# Engineering a Nanobody Against a Pseudomonas Exonuclease Domain Protein

The target was an exonuclease domain-containing protein from *Pseudomonas*.

Target sequence: MSKNRIIIDLEATCDDKRQLPVEEMEIIEIGACLVNENFEVLDEFQTLIRPQVHPKLDPFCTQLTHITQEMVDGAPCYDQAIAAFDAWVEKCDVQEWCSWGDYDRKQFERNAALLNREKPLVLSLIHTNIKQLYGQVVGVKRAPGVNKALGYEGLSFEGTLHRGLDDAKNIARLGKVAFGLTQSAWKNRPAIQIKSPSP

Starting nanobody, numbered sequentially along the chain: QVQLVESGGGLVQAGGSLRLSCAASGSTLSDIVMGWYRQAPGKQRDFLAVILSSGRTRYADSVKGRFTISRDNAKNTAYLQMNSLKVEDTAVYYCAAFIYQGGFQDYWGQGTQVTVSS

Backbone model:
């Protein structure tokens, strides 16, 4: 097996009034890229997914993700999309996948449980939380989100704001810092403080 | 373009077995994912099983253990072995093929009737 990795970013159904239980959220976009040891992109995968349990998107979800009802209505269903994604993951021949935080791993698990389906192939691989690793390497208690971390590294977001694939590719750029391939450019970061005992 | 030809449907007694075949032909057949779905009258089309070119399979829980999907890559043919059939398995069974080449494309057969009698 290669030392390449897959980086994944998901979009899911959501609302702003806490009426949609987290266990009923459904993946509506998979964005992924295959990267080498230096976090250079070798291949890409992207698909929208038509939600099944709650097929009508909340307007908040469209505002946040830029994914419209028309877009998901024309998309493959969950089973078609996961089968295509599994085939792509298999061709990548990797032992590891990464995401910014734990949300995407949990969302894969919840969606499989919601639809009473086998988990995607990628969940059988080693998962690395790049957000956590980035925070450890730069020495901060809580790592920021992708866009803010890019800013601290002197970088701006590259690509189209609408696409989870572009998010995955920008996470790859932060992976260089998180895996120690480049030194962090973040200068005025919050210090990890150890409180001294009072005399 | 991919074309799918289904065969093997028919009438069978409850508890019996039936094997469906789906031959794929066309211009872009490498790495296709093949699968089976069914649709009973008045119902939505249900996922049953898919098989990747590698032989990896996925099943709906409702048929896992009773149905087995397989494929012969040299013939570009997928098979659905259906055992322990029940009356509720009565439906039109559809073969499908899915291709991802810079975008998702799907192809469907015309369907074959399976009727399970008590």
């Amino acid at each position: 097996m290669s030392k390449n990795r897959i980086i994944i970013d998901l979009e899911a159904t959501c609302d702003d009034k806490r009426q949609l239980p987290v266990e009923e959220m459904e993946i509506i976009e998979i964005g992924a890229c295959l990267v080498n040891e230096n976090f250079e992109v070798l291949d890409e995968f992207q698909t929208l997914i038509r939600p099944q349990v709650h097929p009508k998107l909340d307007p908040f979800c469209t505002q946040l993700t830029h994914i419209t009802q028309e877009m998901v209505d024309g998309a493959p269903c969950y089973d078609q999309a996961i089968a295509a994604f599994d085939a792509w993951v298999e061709k990548c021949d990797v032992q590891e996948w990464c995401s910014w935080g734990d949300y995407d791993r949990k969302q894969f698990e919840r969606n499989a449980a919601l639809l009473n389906r086998e988990k995607p192939l990628v969940l059988s691989l080693i998962h690395t939380n790049i957000k956590q690793l980035y925070g450890q390497v730069v020495g901060v208690k809580r790592a920021p989100g992708v866009n803010k971390a890019l800013g601290y590294e002197g970088l701006s977001f590259e690509g189209t704001l609408h696409r989870g694939l572009d998010d995955a590719k920008n996470i790859a750029r932060l992976g260089k810092v998180a895996f120690g391939l480049t030194q962090s450019a973040w200068k005025n970061r919050p210090a990890i403080q150890i409180k001294s005992p009072s005399p | 373009q991919v074309q799918l030809v289904e065969s093997g449907g028919g009438l069978v007694q409850a508890g019996g077995s039936l094997r469906l075949s789906c031959a794929a032909s066309g211009s872009t057949l490498s790495d296709i994912v093949m699968g089976w779905y069914r649709q009973a009258p008045g119902k939505q089309r249900d996922f049953l099983a898919v098989i990747l070119s590698s032989g990896r399979t996925r099943y709906a829980d409702s048929v896992k253990g009773r149905f087995t999907i397989s494929r012969d890559n040299a013939k570009n043919t997928a098979y659905l072995q259906m055992n322990s059939l029940k009356v509720e398995d009565t439906a039109v069974y559809y073969c499908a093929a899915f291709i991802y080449q810079g975008g998702f494309q799907d192809y469907w057969g015309q369907g074959t009737q399976v009727t399970v009698s008590s």

The effect of each mutation was inferred from predictions, so all structures and outcomes here were computed rather than measured.

## CDR1 and the arginines of CDR2

Next to the starting nanobody, the I32L mutant was predicted to bind the target better. Neither isoleucine nor leucine at this CDR1 position made a lasting contact with the target, so the contacts did not explain the gain. An indirect effect on the shape of the loop was one possibility. The I32L mutant became the working design.

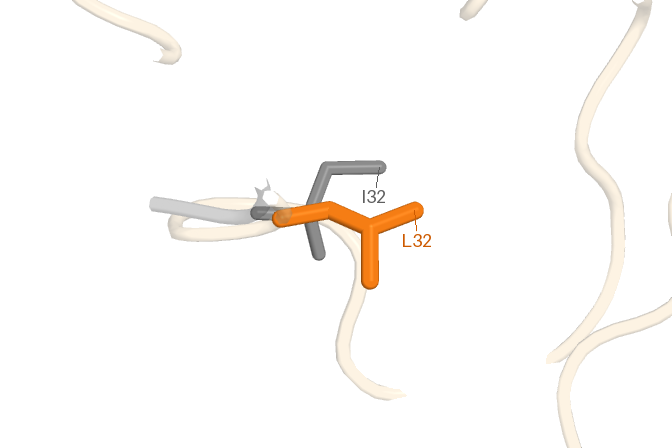
Close-up of I32L, with the old side chain in gray and the new one in orange; target residues, blue in these views, are too distant to be drawn here. In every panel, a dashed line is a polar contact in that particular model; the text goes by what most predictions agree on, which may be fewer bonds.

For binding to the target, R58K in CDR2 was predicted to be detrimental. The arginine had rested against target I82, formed a salt bridge with D86 and hydrogen-bonded to the backbone of loop residues E118 and K119. Lysine kept the salt bridge and the bond to K119 but lost the other two contacts. Positive charge alone was apparently not enough: arginine's broad guanidinium group can engage more partners at once than lysine's single amino group. R58 was retained.

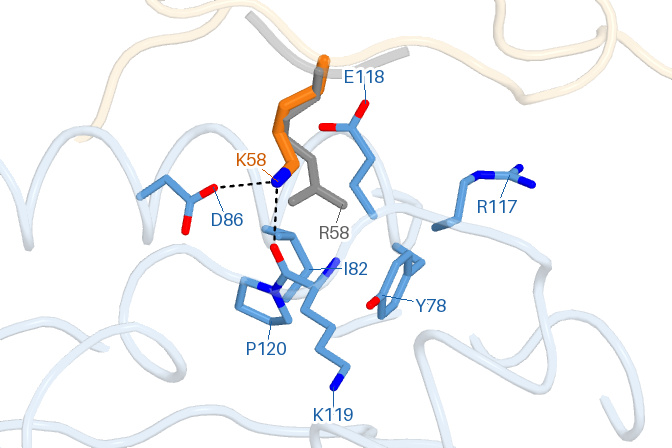
Close-up of R58K, with target residues including I82, D86, E118 and K119.

With T28I introduced, the predicted affinity of the nanobody held about steady. This CDR1 position had no persistent contact with the target as either threonine or isoleucine, so the added hydrophobic surface presumably had nothing to bury itself against. The working design was unchanged.

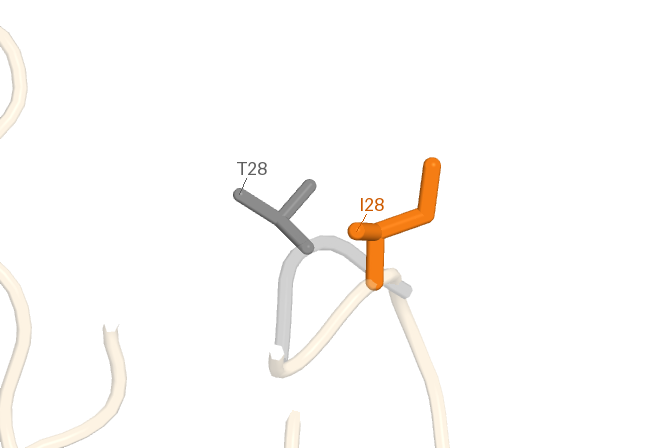
Close-up of T28I, with no target residue near enough to be drawn.

Computationally, the mutant carrying R56N bound less well than the working design. In CDR2, R56 had paired its charge with target E90 and leaned on L121. The shorter, neutral asparagine still hydrogen-bonded to E90 but no longer reached L121. Nanobody D31 gained some packing against target K91, which evidently did not make up the difference. The result suggested that both the charge and the length of arginine were useful, and R56 stayed.

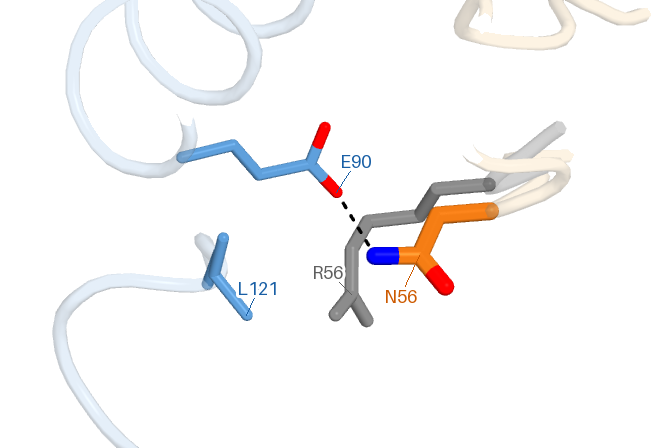
Close-up of R56N, with target residues E90 and L121.

## The central contact surface

Engineering R56I/Y100H into the working design was predicted to make it a much looser partner for the target. Isoleucine at position 56 touched target E90 but could not pair with its charge, and the L121 contact disappeared. In CDR3, Y100 had lain against target strand residues F45 and Q46 and hydrogen-bonded to the Q46 backbone. Histidine contacted F45 and A84 instead and lacked that bond, while nanobody F104 lost touch with A84. The loss of two polar interactions offered a plausible explanation, but the cost could not be divided between the mutations. Neither was kept.

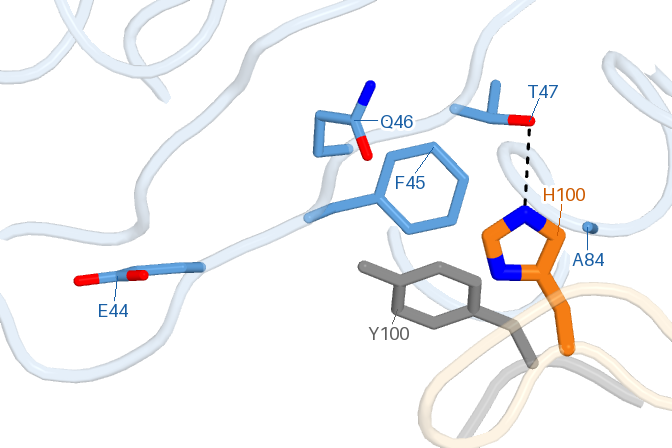
Close-up of Y100H, with target residues including F45, Q46 and A84.

Compared with the working design, the L52F/F104L mutant was predicted to bind far worse. L52 in CDR2 had sat against the target helix at D86 and A87, and F104 in CDR3 had covered target P76, Q80 and A84. The mutant could not be placed on the target with confidence, so no new contacts could be read. Phenylalanine might have crowded the helix, leucine might have covered too little of the other patch, or both. The pair was discarded.

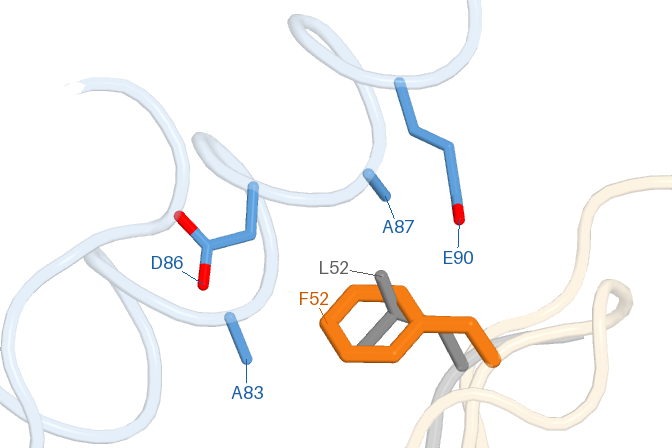
Close-up of L52F, with target residues A83, D86, A87 and E90.

## The margins of CDR2 and CDR1

Y59T was essentially neutral for predicted binding. Tyrosine and threonine at this CDR2 position both only grazed target E118, suggesting that the aromatic ring contributed little. Elsewhere, framework residue K64 gained packing against E118, and the salt bridge between nanobody D31 and target K91 was lost. The mutation was not carried forward.

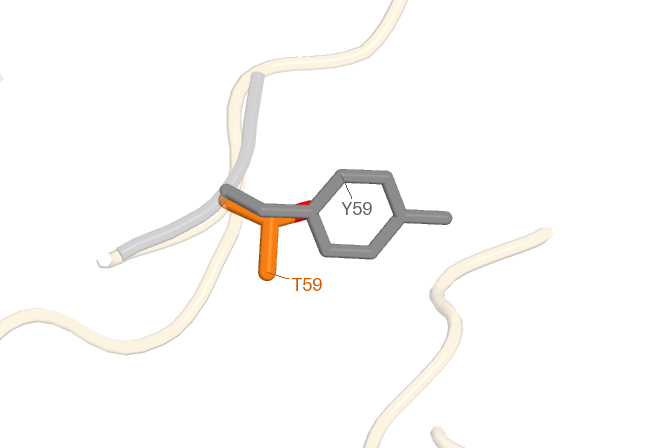
Close-up of Y59T, with no target residue close enough to appear.

When S54G was introduced, the predicted affinity fell. The hydroxyl of S54 in CDR2 had donated a hydrogen bond to target E90, the same glutamate engaged by R56. Glycine, with no side chain, hardly reached it. The missing bond was the simplest explanation, although glycine might also have made the loop more flexible. S54 remained.

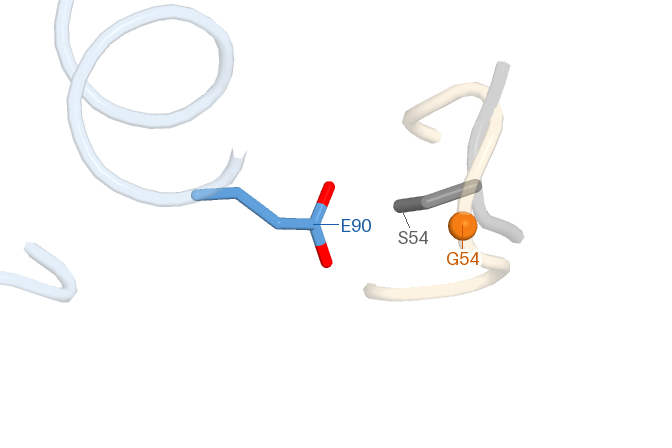
Close-up of S54G, with target residue E90.

In the computation, the D31Y mutant compared unfavorably with the working design. D31 in CDR1 had formed a salt bridge with target K91, whereas tyrosine merely rested against the lysine. Lost charge pairing might have contributed, but the same bridge had vanished in the Y59T mutant at no evident cost. A poor fit of the bulky ring was therefore another possible cause. D31 was kept.

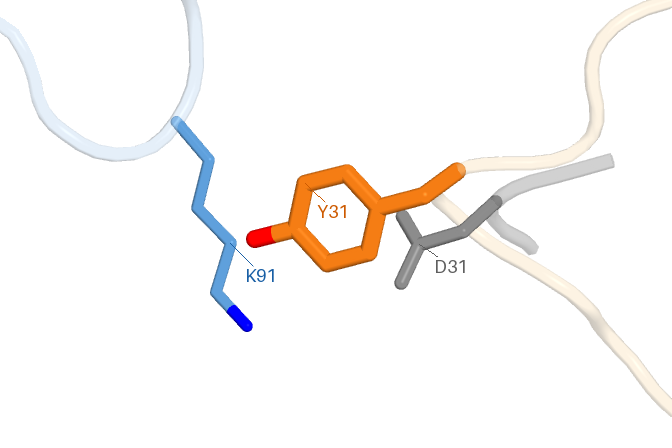
Close-up of D31Y, with target residue K91.

## CDR3 and the neighboring loops

The target was expected to find the L52F/F104Y mutant a far looser partner. Again no reliable binding arrangement emerged to replace the contacts of L52 with target D86 and A87, or of F104 with P76, Q80 and A84. Tyrosine preserved the aromatic ring at position 104, so suspicion fell on L52F, which this mutant shared with L52F/F104L. However, L52F was never tested alone, and the added hydroxyl could have been harmful too. Both mutations were dropped.

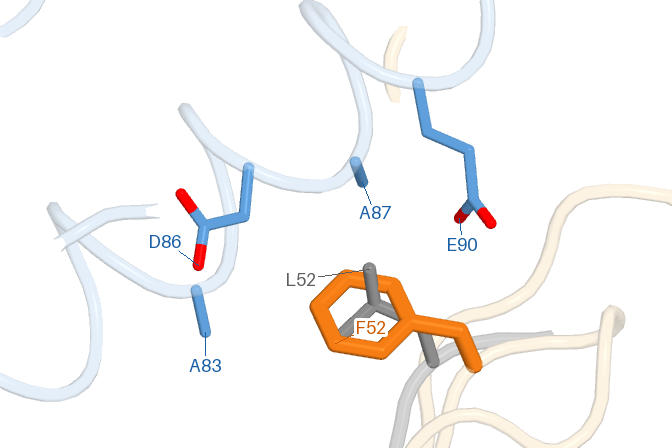
Close-up of L52F from the L52F/F104Y mutant, with target residues A83, D86, A87 and E90.

Beside the working design, the D31L/D106N mutant was predicted to bind about equally well. Leucine at position 31 gave up the salt bridge with target K91 and found no regular contact in its place. In CDR3, D106 had only brushed target Q80, whereas asparagine hydrogen-bonded to it. Nanobody Y100 also shifted its packing from Q46 to A84. The new bond might have offset the lost bridge, or both might have mattered little. The working design stood.

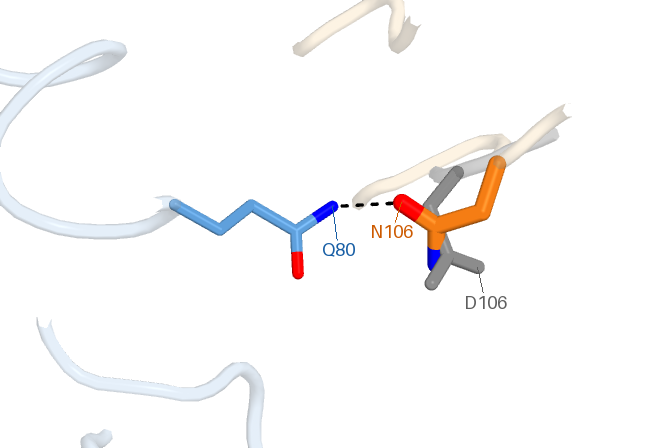
Close-up of D106N, with target residue Q80.

For predicted binding, Y100N was beneficial. Like tyrosine, asparagine contacted target F45 and hydrogen-bonded to the backbone of Q46, although it no longer packed against Q46, and nanobody F104 lost its contact with A84. Fewer contacts did not explain a gain. A compact amide might simply have fitted the strand more comfortably while preserving the backbone bond, which histidine had lacked in R56I/Y100H. Y100N joined I32L in the working design.

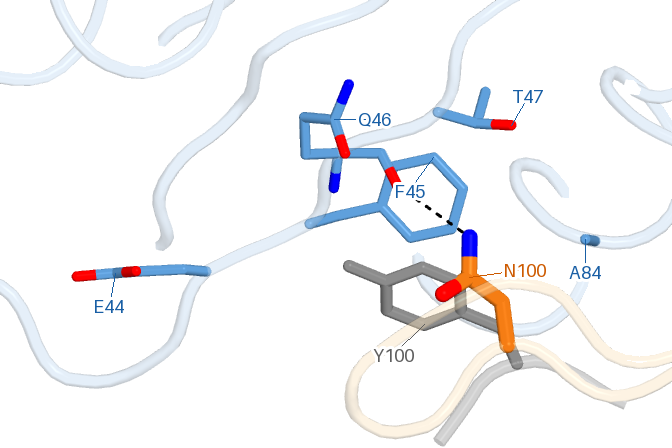
Close-up of Y100N, with target residues including F45, Q46 and A84.

With L52M/F98L introduced, the computed affinity dropped sharply. Methionine at position 52 kept leucine's contacts with target D86 and A87 and added A83. In CDR3, F98 had rested on target Q80, and its replacement touched both Q80 and P76.

The rest of the interface shifted as well. Nanobody V33 reached A84, Y37 hydrogen-bonded to Q80, and R58 traded packing on I82 for packing on E118. Meanwhile, D61 lost its packing against target N116, and N100 drew away from F45. These changes suggested a less favorable seating of the whole nanobody despite the added contacts. Neither mutation could be singled out, and neither was kept.

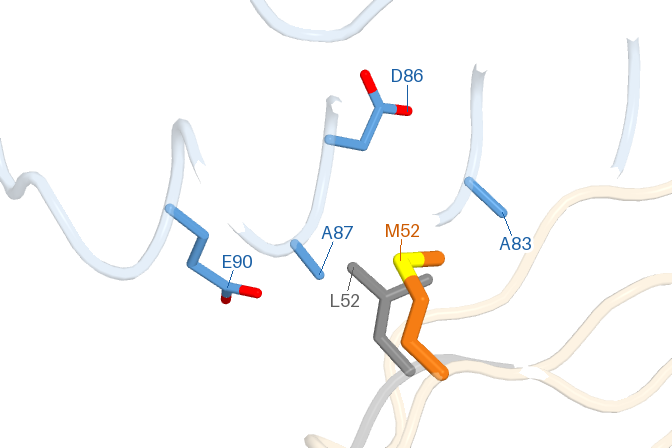
Close-up of L52M, with target residues A83, D86, A87 and E90.

Computationally, the mutant carrying L29S/V33I in CDR1 bound more favorably than the working design. Position 29 made no sustained target contact before or after. V33 had touched target A83, and isoleucine, one carbon larger, reached both A83 and A84. Alanines leave room on a helix surface for a hydrophobic partner, so fuller packing was a plausible reason. An indirect contribution from L29S could not be excluded, and both mutations entered the working design.

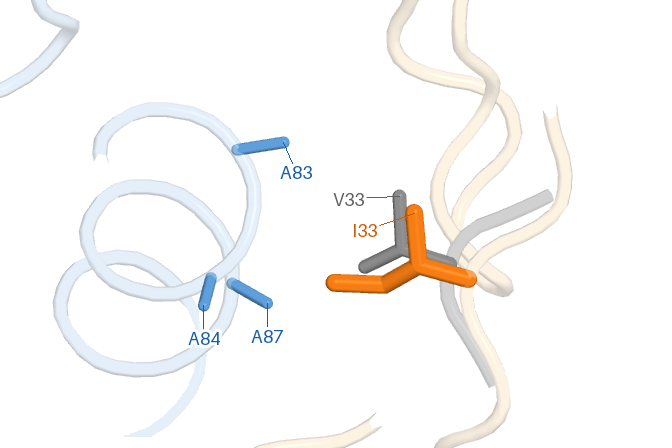
Close-up of V33I, with target residues A83, A84 and A87.

Building F104G into the working design was predicted to make it a much looser partner. The phenylalanine ring had covered target P76 and Q80, and without it the nanobody had no dependable modelled position on the target. This single mutation showed that position 104 mattered in its own right, probably through nonpolar packing and perhaps also by steadying CDR3. F104 was retained.

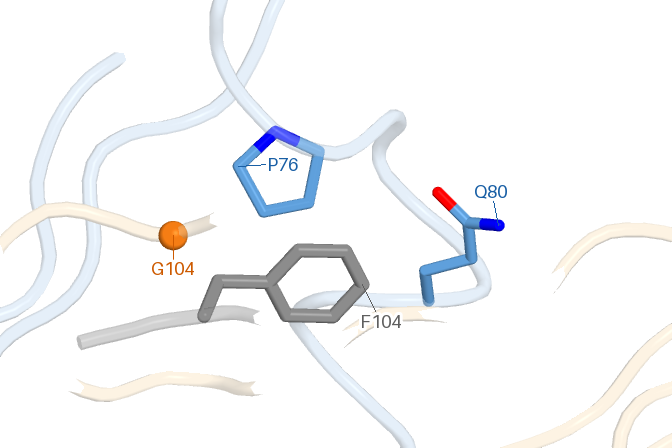
Close-up of F104G, with target residues P76 and Q80.

## What the target favored

The best design carried L29S/I32L/V33I/Y100N. It was predicted to bind far better than the starting nanobody, with a confidently modelled interface.

Final sequence: QVQLVESGGGLVQAGGSLRLSCAASGSTSSDLIMGWYRQAPGKQRDFLAVILSSGRTRYADSVKGRFTISRDNAKNTAYLQMNSLKVEDTAVYYCAAFINQGGFQDYWGQGTQVTVSS

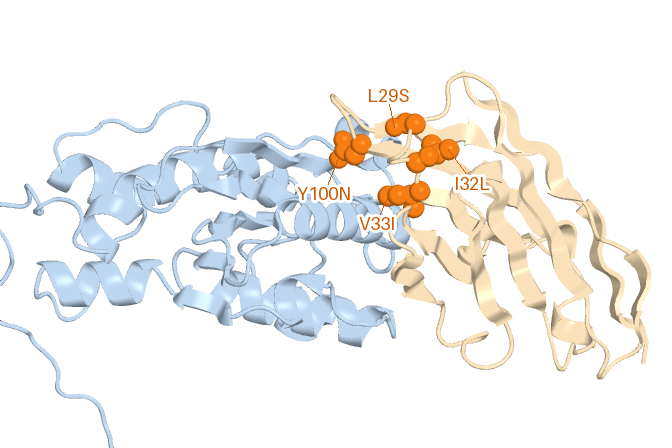
The final complex, with the target in pale blue, the nanobody in pale orange and the side chains that differ from the start as orange spheres.

The predictions favored hydrophobic coverage of the target helix around A83, A84 and A87, supplied by nanobody I33, V50 and L52. Beside it, F98 and F104 covered target Q80, with F104 extending to P76. Along the helix's acidic side, the preferred partners were arginine at 58 for D86 and the nearby loop backbone, and arginine at 56 with serine at 54 for E90. At the target strand, a compact asparagine at 100 was preferred, hydrogen-bonding to the Q46 backbone. Framework residues F47, D61 and K64 met target D79, N116 and E118, respectively, but were not varied.

The predictions argued against replacing either arginine with the shorter side chains tried, stripping positions 54 or 104 to glycine, or placing tyrosine at 31. Every mutant that changed L52 fared much worse, though always with a second mutation in CDR3. Positions 28 and 59 were tolerant, and the D31 salt bridge appeared dispensable. Overall, the predictions favored keeping the arginines and phenylalanines in place while making modest adjustments in CDR1 and at position 100.